The target is a lipoprotein from Acetobacteraceae.

Target sequence: MEMAMRKSVLTALPVLAAGLAGACAPQPYPGDAATQMARRCATAVHEQGLRHGGINRFSSREVMEGEIAAWGGFSSGIVPVLSTRTLPVAEASALDGPVIGSAWQGCMRQGLSALPR

Starting minibinder: STRKIRNEIRLVEDFLAGLREEKRQQDQAPSSPAADDARRITKRHIRSGERQLRDLRRELAAQ

Predicted structure:
């Protein structure tokens, strides 16, 4: 491959780093996308919780960036292991079973895994 | 703690802002059975958030 960005002129001006998928390039963790996914999952879980009854509330959780990256199968090589991100969460007792927030976390794993690489 | 309660209030306020914007967009869409159902669900969602916010503000005031 690759790449069009090393040729002289036309497409070089609006260069996006499409050719950086080399052997040493980790899959970047998309932090803003994770927060957006957290909001979507909280909304979806809260809506489903309201349909089933029980206790439903919004809350927040500090989660390590590396753990969030792992949920979606992203590399954590460029994300500080000890750094945390505060994510919005929905707690829905009818959906969560014994672990509070598990429905939300399942939504997060699924949604982050589906993000384009 | 007071800080935890204040953080939760801010979180719920942020969610309500997003839900109200969604409702504004839904209110402009043509009527249909699916659109009416979506508006009903969003309205319940807003009411649930408003209830939580009132409870949090009451808890904060009881400090």
């Amino acid at each position: 491959m690759e790449m069009a960005m090393r040729k002289s002129v036309l497409t070089a001006l609006p260069v996006l780093a499409a050719g950086l998928a080399g052997a040493c390039a980790p899959q970047p963790y998309p932090g803003d996308a994770a927060t957006q996914m957290a909001r979507r999952c909280a909304t979806a879980v809260h809506e489903q919780g309201l349909r089933h009854g029980g206790i439903n509330r919004f809350s927040s959780r500090e989660v390590m960036e590396g753990e969030i990256a792992a949920w979606g199968g992203f590399s954590s090589g460029i994300v500080p292991v000890l750094s945390t991100r505060t994510l919005p969460v929905a707690e829905a007792s009818a959906l969560d079973g014994p672990v509070i927030g598990s429905a939300w976390q399942g939504c997060m794993r699924q949604g982050l895994s589906a993000l384009p690489r | 703690s007071t800080r935890k309660i204040r953080n939760e209030i801010r979180l719920v306020e942020d969610f309500l802002a997003g839900l109200r914007e969604e409702k504004r967009q839904q209110d402009q869409a043509p009527s249909s059975p699916a659109a009416d159902d979506a508006r009903r669900i969003t309205k319940r969602h807003i009411r649930s958030g408003e209830r939580q916010l009132r409870d949090l503000r009451r808890e904060l005031a009881a400090q």

Every structure and binding effect described here is a computed prediction rather than a measurement.

Carrying D14W, the complex is predicted to be less stable than with the starting binder, which serves as the reference until a variant improves on it. The binder's Asp14, on helix 1, only grazes the target's Arg39, and with tryptophan there the binder has no reliable modeled pose. Replacing a small acid with a bulky ring may be unfavorable beside that positive charge.

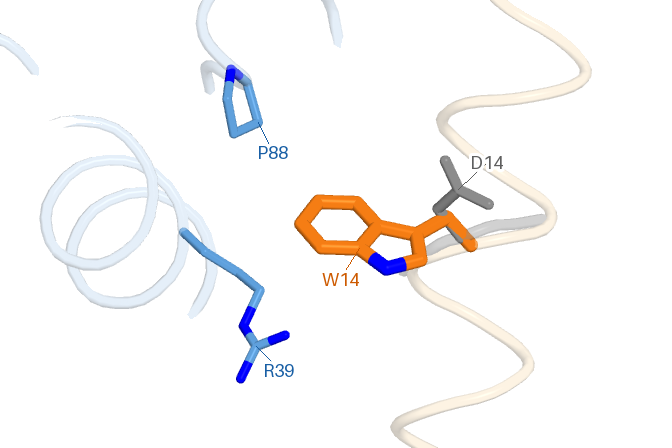
The D14W swap near target Arg39 and Pro88, with the old side chain gray, the new one orange and target residues blue. Each close-up shows one of several predicted models, with close polar atoms joined by dashes; the text goes by what most predictions agree on, which may be fewer bonds.

With I41M, the binder is predicted to bind more tightly. Ile41, on helix 2, rests against the target's Glu47 and Arg51. Methionine keeps both contacts and also reaches Leu50, probably because its longer, unbranched chain can extend toward that nonpolar side chain. This variant becomes the reference.

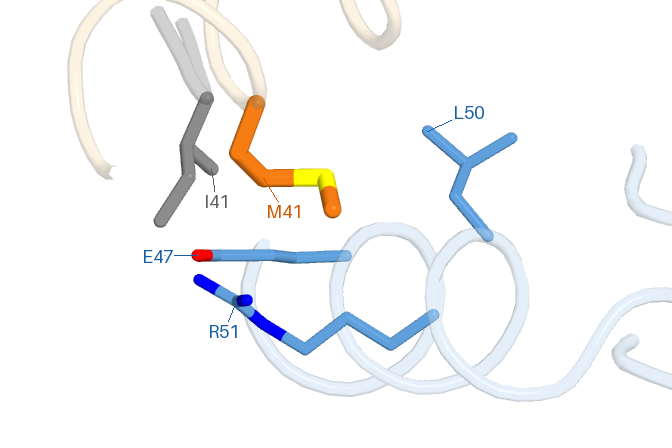
The I41M swap with target Glu47, Leu50 and Arg51.

Should F15Y be adopted, the target is expected to be held far more weakly. The binder's Phe15, on helix 1, nestles among the target's Arg39, Ala42, Phe58 and Pro88, whereas the tyrosine variant finds no dependable pose. The only addition is a hydroxyl, which suggests that the site lacks either room or a polar partner for it.

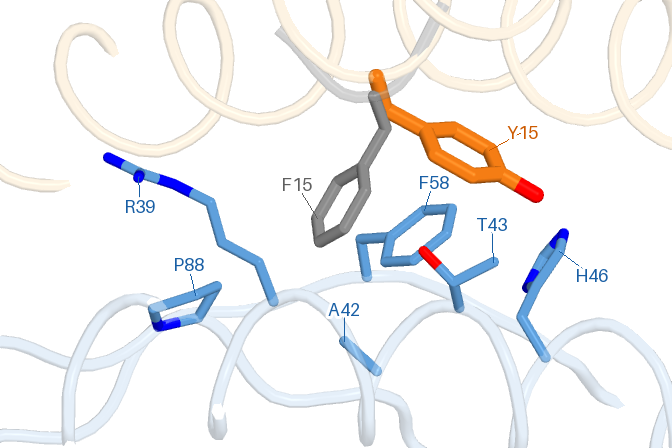
The F15Y swap among target Arg39, Ala42, Phe58 and Pro88.

If you make E8Y, predicted binding drops sharply. Glu8, on the binder's helix 1, forms a salt bridge with the target's Arg57. Tyrosine cannot supply the negative charge, and the variant's placement becomes uncertain, so this charge pair may help position the helix.

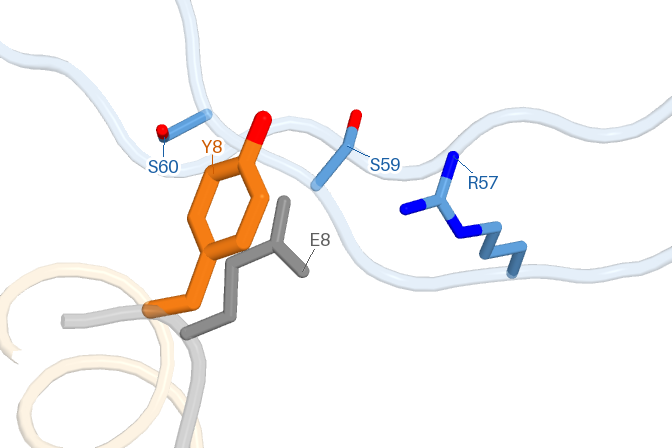
The E8Y swap beside target Arg57, Ser59 and Ser60.

The L11I variant's modeled grip is about the same as before. Leu11, on helix 1, lies against the target's Phe58, Ser59, Ser60 and Pro88. Isoleucine keeps only Ser60 and Pro88, while the binder's neighboring Val12 picks up Phe58. A differently branched hydrophobic residue thus seems acceptable, but the reference keeps leucine.

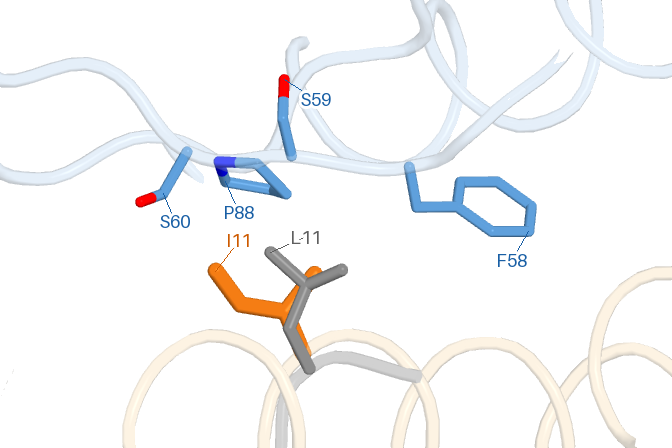
The L11I swap with target Phe58, Ser59, Ser60 and Pro88.

The predicted outcome of L11M for engagement of the target is a loss. Methionine touches the same target residues as leucine, so the contacts do not explain the result. One possibility is that a flexible chain pays a greater price for settling into place than a compact, branched one.

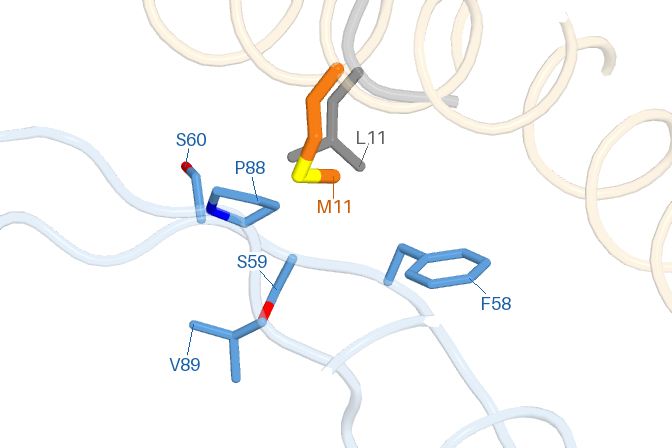
The L11M swap with target Phe58, Ser59, Ser60 and Pro88.

Carrying D37W, the complex is computed to be much less stable than the reference. The binder's Asp37, on helix 2, makes a salt bridge with the target's Arg51. Tryptophan removes the charge and adds bulk, either of which could explain why no convincing pose emerges.

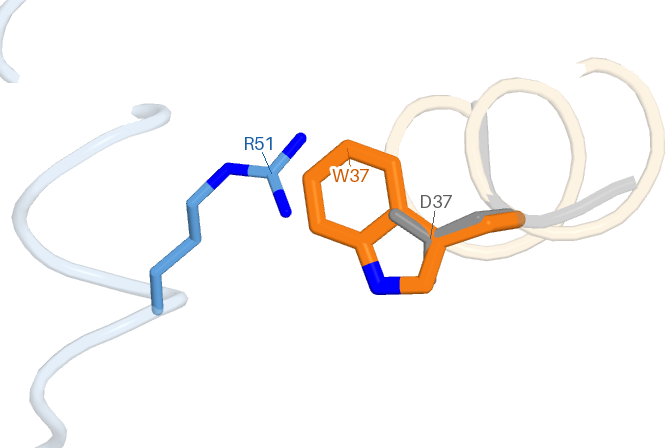
The D37W swap near target Arg51, with the variant overlaid on the earlier design's pose.

With R44A, the binder is expected to bind less tightly. Arg44, on helix 2, hydrogen-bonds to the backbone of the target's Leu50, which alanine merely brushes. A methyl group has neither the reach nor the hydrogen-bond donors of arginine, and that probably accounts for the loss.

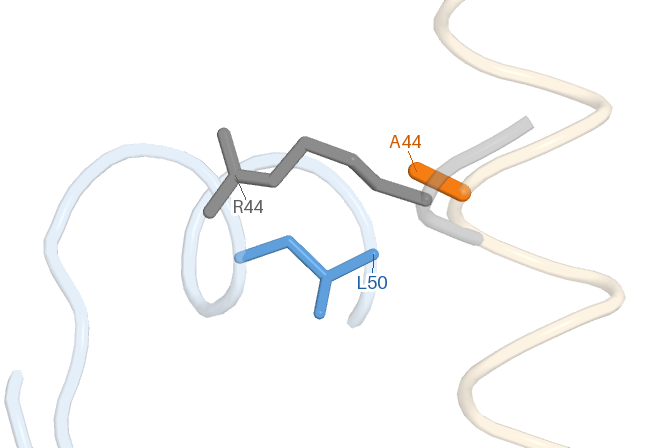
The R44A swap beside target Leu50.

Should L19V be adopted, the predicted hold on the target weakens. Leu19, on helix 1, only skims the target's Thr43, and valine makes no lasting contact. Elsewhere, the binder's Glu8 gains contact with the target's Ser59, but Arg44 loses its hydrogen bond to Leu50. A residue at the rim may therefore matter through how it seats the helices.

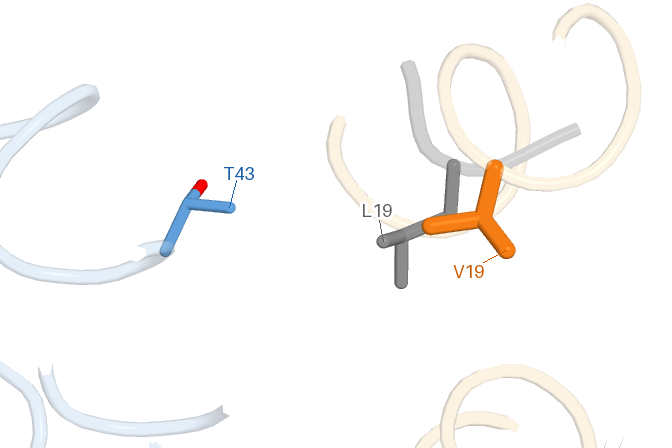
The L19V swap near target Thr43.

If you make H45M, predicted binding rises sharply. The binder's His45, on helix 2, presses against the target's Thr43, His46, Glu47 and Leu50 and hydrogen-bonds to His46. Methionine gives up the bond but retains all of that packing. A pliable, nonpolar chain plausibly fits this stretch of target helix better than a rigid, polar ring. The new reference carries both Met41 and Met45.

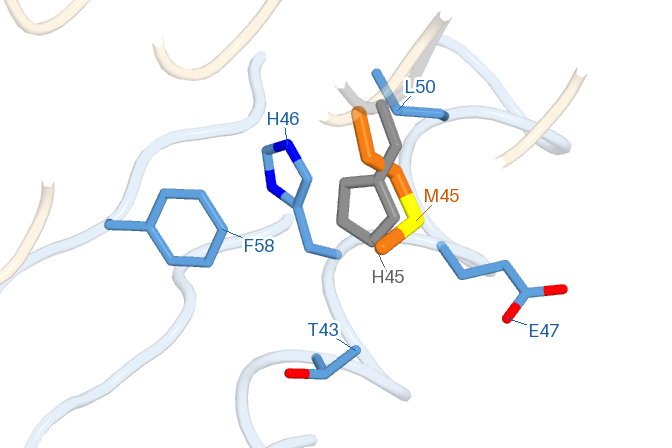
The H45M swap with target Thr43, His46, Glu47 and Leu50.

The L11V variant's predicted grip is essentially no tighter or looser than before. Like isoleucine, valine keeps the target's Ser60 and Pro88 and lets go of Phe58 and Ser59, suggesting that this position need not touch the latter pair. With nothing gained, Leu11 stays.

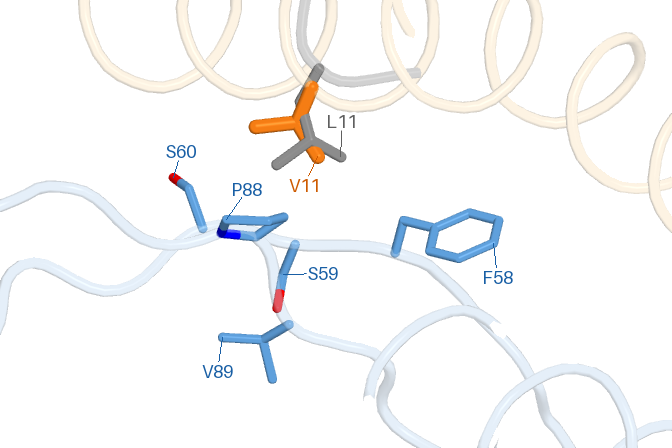
The L11V swap with target Phe58, Ser59, Ser60 and Pro88.

For engagement of the target, Q52M is a large predicted loss. The binder's Gln52, on helix 2, lies against the target's Arg57 and Phe58 and hydrogen-bonds to the Phe58 backbone. Methionine is similar in size but has no amide to make that bond, a likely reason the variant lacks a trustworthy pose.

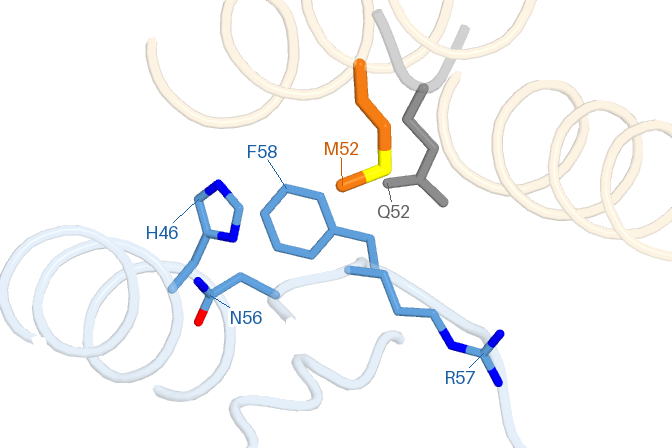
The Q52M swap near target Arg57 and Phe58.

Carrying L11K, the modeled complex is far less stable than the reference. Lysine keeps the target's Ser60 and Pro88, loses Phe58 and Ser59, and reaches Thr86, hydrogen-bonding to its backbone. Valine gives up the same contacts without penalty, so the likelier cost is placing a long, charged chain where a compact hydrophobic one fits.

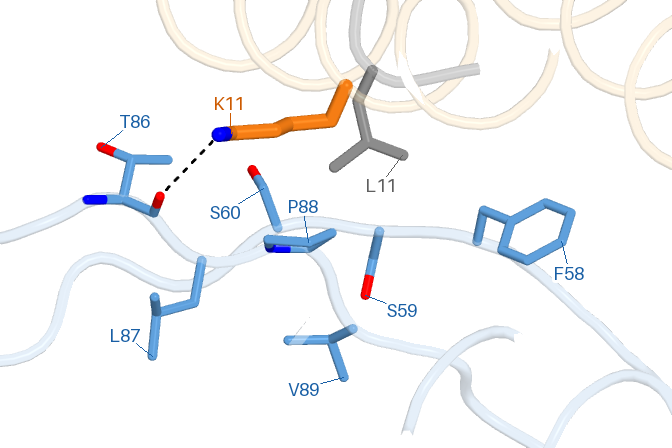
The L11K swap with target Phe58, Ser60, Thr86 and Pro88.

With Q52E, the binder is predicted to bind much less tightly. Glutamate has nearly the shape of glutamine, yet the contacts with the target's Arg57 and Phe58 give way to an unsettled pose. A carboxylate cannot donate a hydrogen bond, hinting that the target's backbone needs a donor here and that the nearby arginine does not compensate.

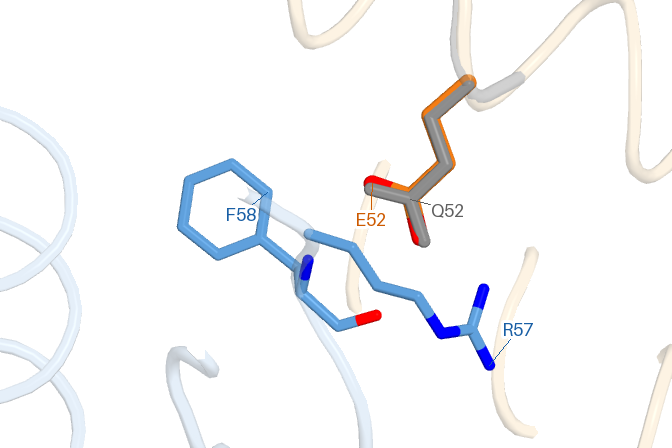
The Q52E swap near target Arg57 and Phe58, with the variant superimposed on the earlier design's pose.

Should Q52R be adopted, the target is expected to be held far more loosely. Again no reliable pose replaces the glutamine's contacts. Arginine can donate hydrogen bonds, but it is longer and brings a positive charge near the target's Arg57. Together, the swaps at this position point to a need for a neutral amide of glutamine's reach.

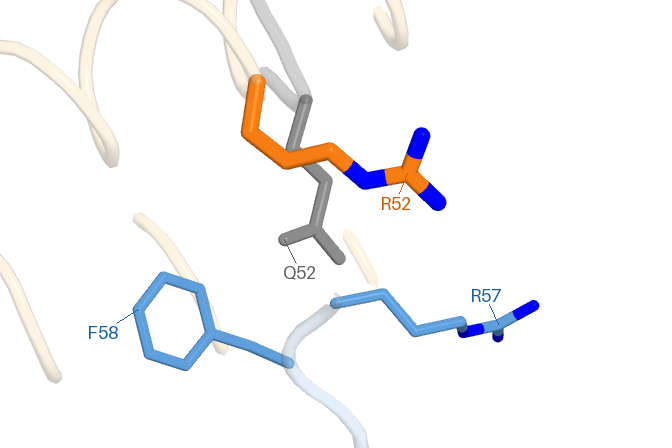
The Q52R swap near target Arg57 and Phe58.

If you make M41V, computed binding falls steeply. The binder's Met41 spans the target's Glu47, Leu50 and Arg51, whereas valine touches only Glu47. It seems too short to cover this patch, missing even the Arg51 contact that the original isoleucine makes.

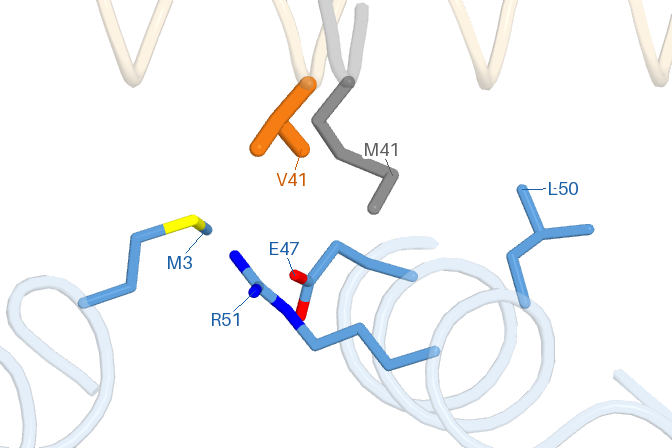
The M41V swap with target Glu47, Leu50 and Arg51.

The M45F variant's predicted grip is much looser than before. Met45 fits along the target's Thr43, His46, Glu47 and Leu50, but phenylalanine leaves the binder without a well-defined pose. Since methionine outperforms both histidine and phenylalanine, the site probably rewards a slim, flexible shape rather than hydrophobicity alone.

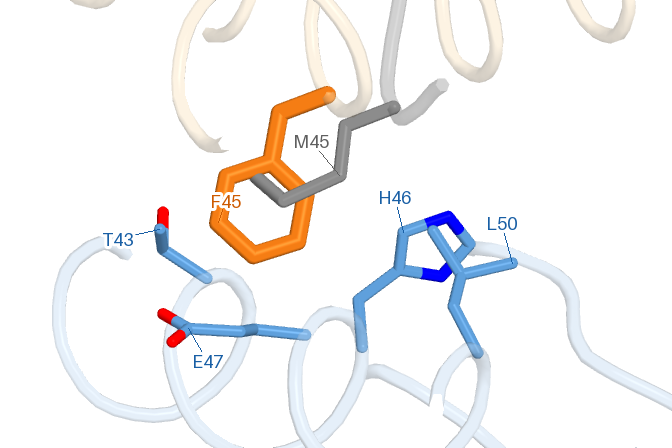
The M45F swap with target Thr43, His46, Glu47 and Leu50.

The predicted outcome of F15L for engagement of the target is an improvement. In the current reference, Phe15 touches only the target's Ala42 and Phe58, while leucine also meets Arg39 and Pro88. Along the same helix, the binder's Lys4 gains a hydrogen bond to Ser60, Glu8 contacts Ser59, and Asp14 forms a salt bridge with Arg39, although Met45 on helix 2 loses Leu50. The smaller side chain may let helix 1 settle closer, consistent with the poor showing of the larger tyrosine. Leu15 joins the reference.

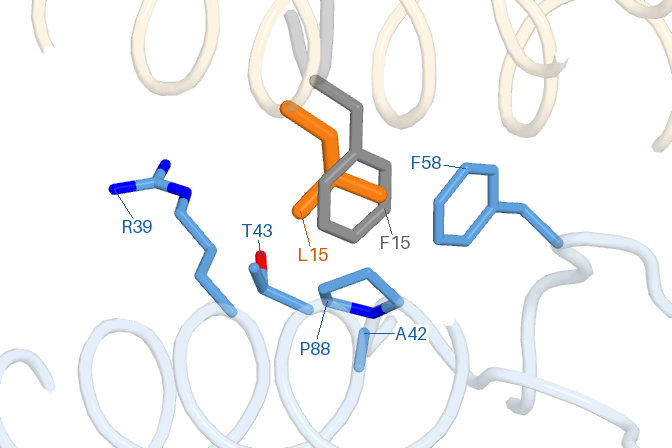
The F15L swap among target Arg39, Ala42, Phe58 and Pro88.

Carrying M41I, the complex is predicted to be about as stable as the reference. The restored isoleucine keeps the target's Glu47 and Arg51 and loses Leu50, but the binder's Met45 regains that contact. The two positions may share the job of covering Leu50, which would explain why methionine's earlier advantage does not show in this background. Met41 is retained.

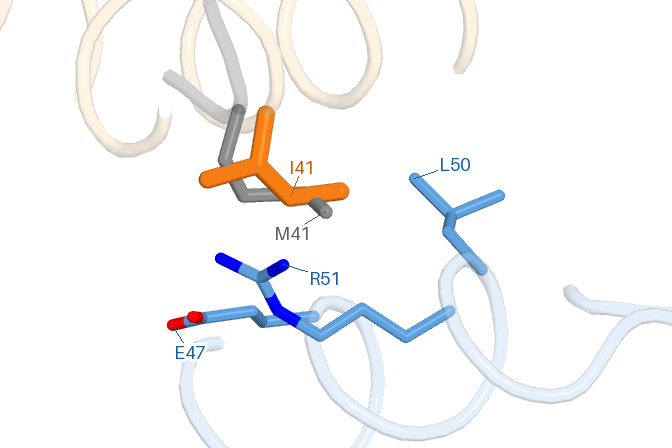
The M41I swap with target Glu47, Leu50 and Arg51.

The best design overall combines F15L, I41M and H45M. It has a confidently modeled interface and is predicted to bind far better than the starting binder.

Final sequence: STRKIRNEIRLVEDLLAGLREEKRQQDQAPSSPAADDARRMTKRMIRSGERQLRDLRRELAAQ

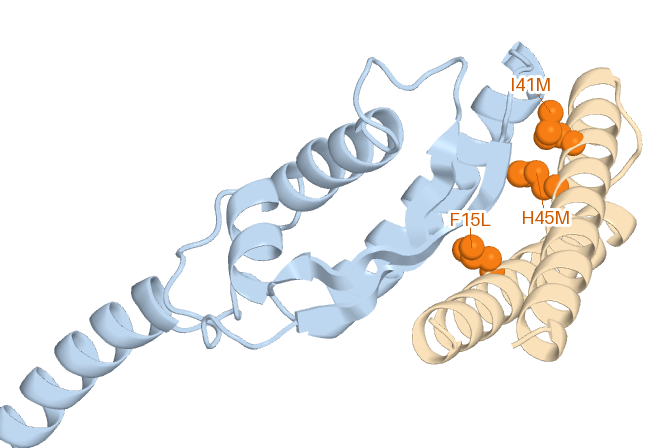
The final complex, with the target pale blue, the binder pale orange and the side chains that differ from the start as orange spheres.

Against this target, the predictions favor nonpolar side chains of modest bulk, flanked by well-matched polar ones. On binder helix 1, they favor leucine at 15, among the target's Arg39, Ala42, Phe58 and Pro88, and leucine, isoleucine or valine at 11, against Ser60 and Pro88. On helix 2, they favor methionine at 45, along the target's Thr43, His46 and Glu47. Position 41 needs enough length to reach Arg51, which methionine provides, and isoleucine does as well in the final background.

Around this core, the predictions favor keeping the binder's Glu8, Asp14 and Asp37 opposite the target's Arg57, Arg39 and Arg51, respectively, and keeping Arg44 and Gln52 for their hydrogen bonds to the backbones of Leu50 and Phe58. The binder's Lys4 and Ser48 add hydrogen bonds to Ser60 and His46, though neither is tested by a swap. The changes to avoid, by these predictions, are aromatic rings at 8, 14, 15, 37 or 45, methionine or lysine at 11, shortening to valine at 19 or 41 or to alanine at 44, and replacing Gln52.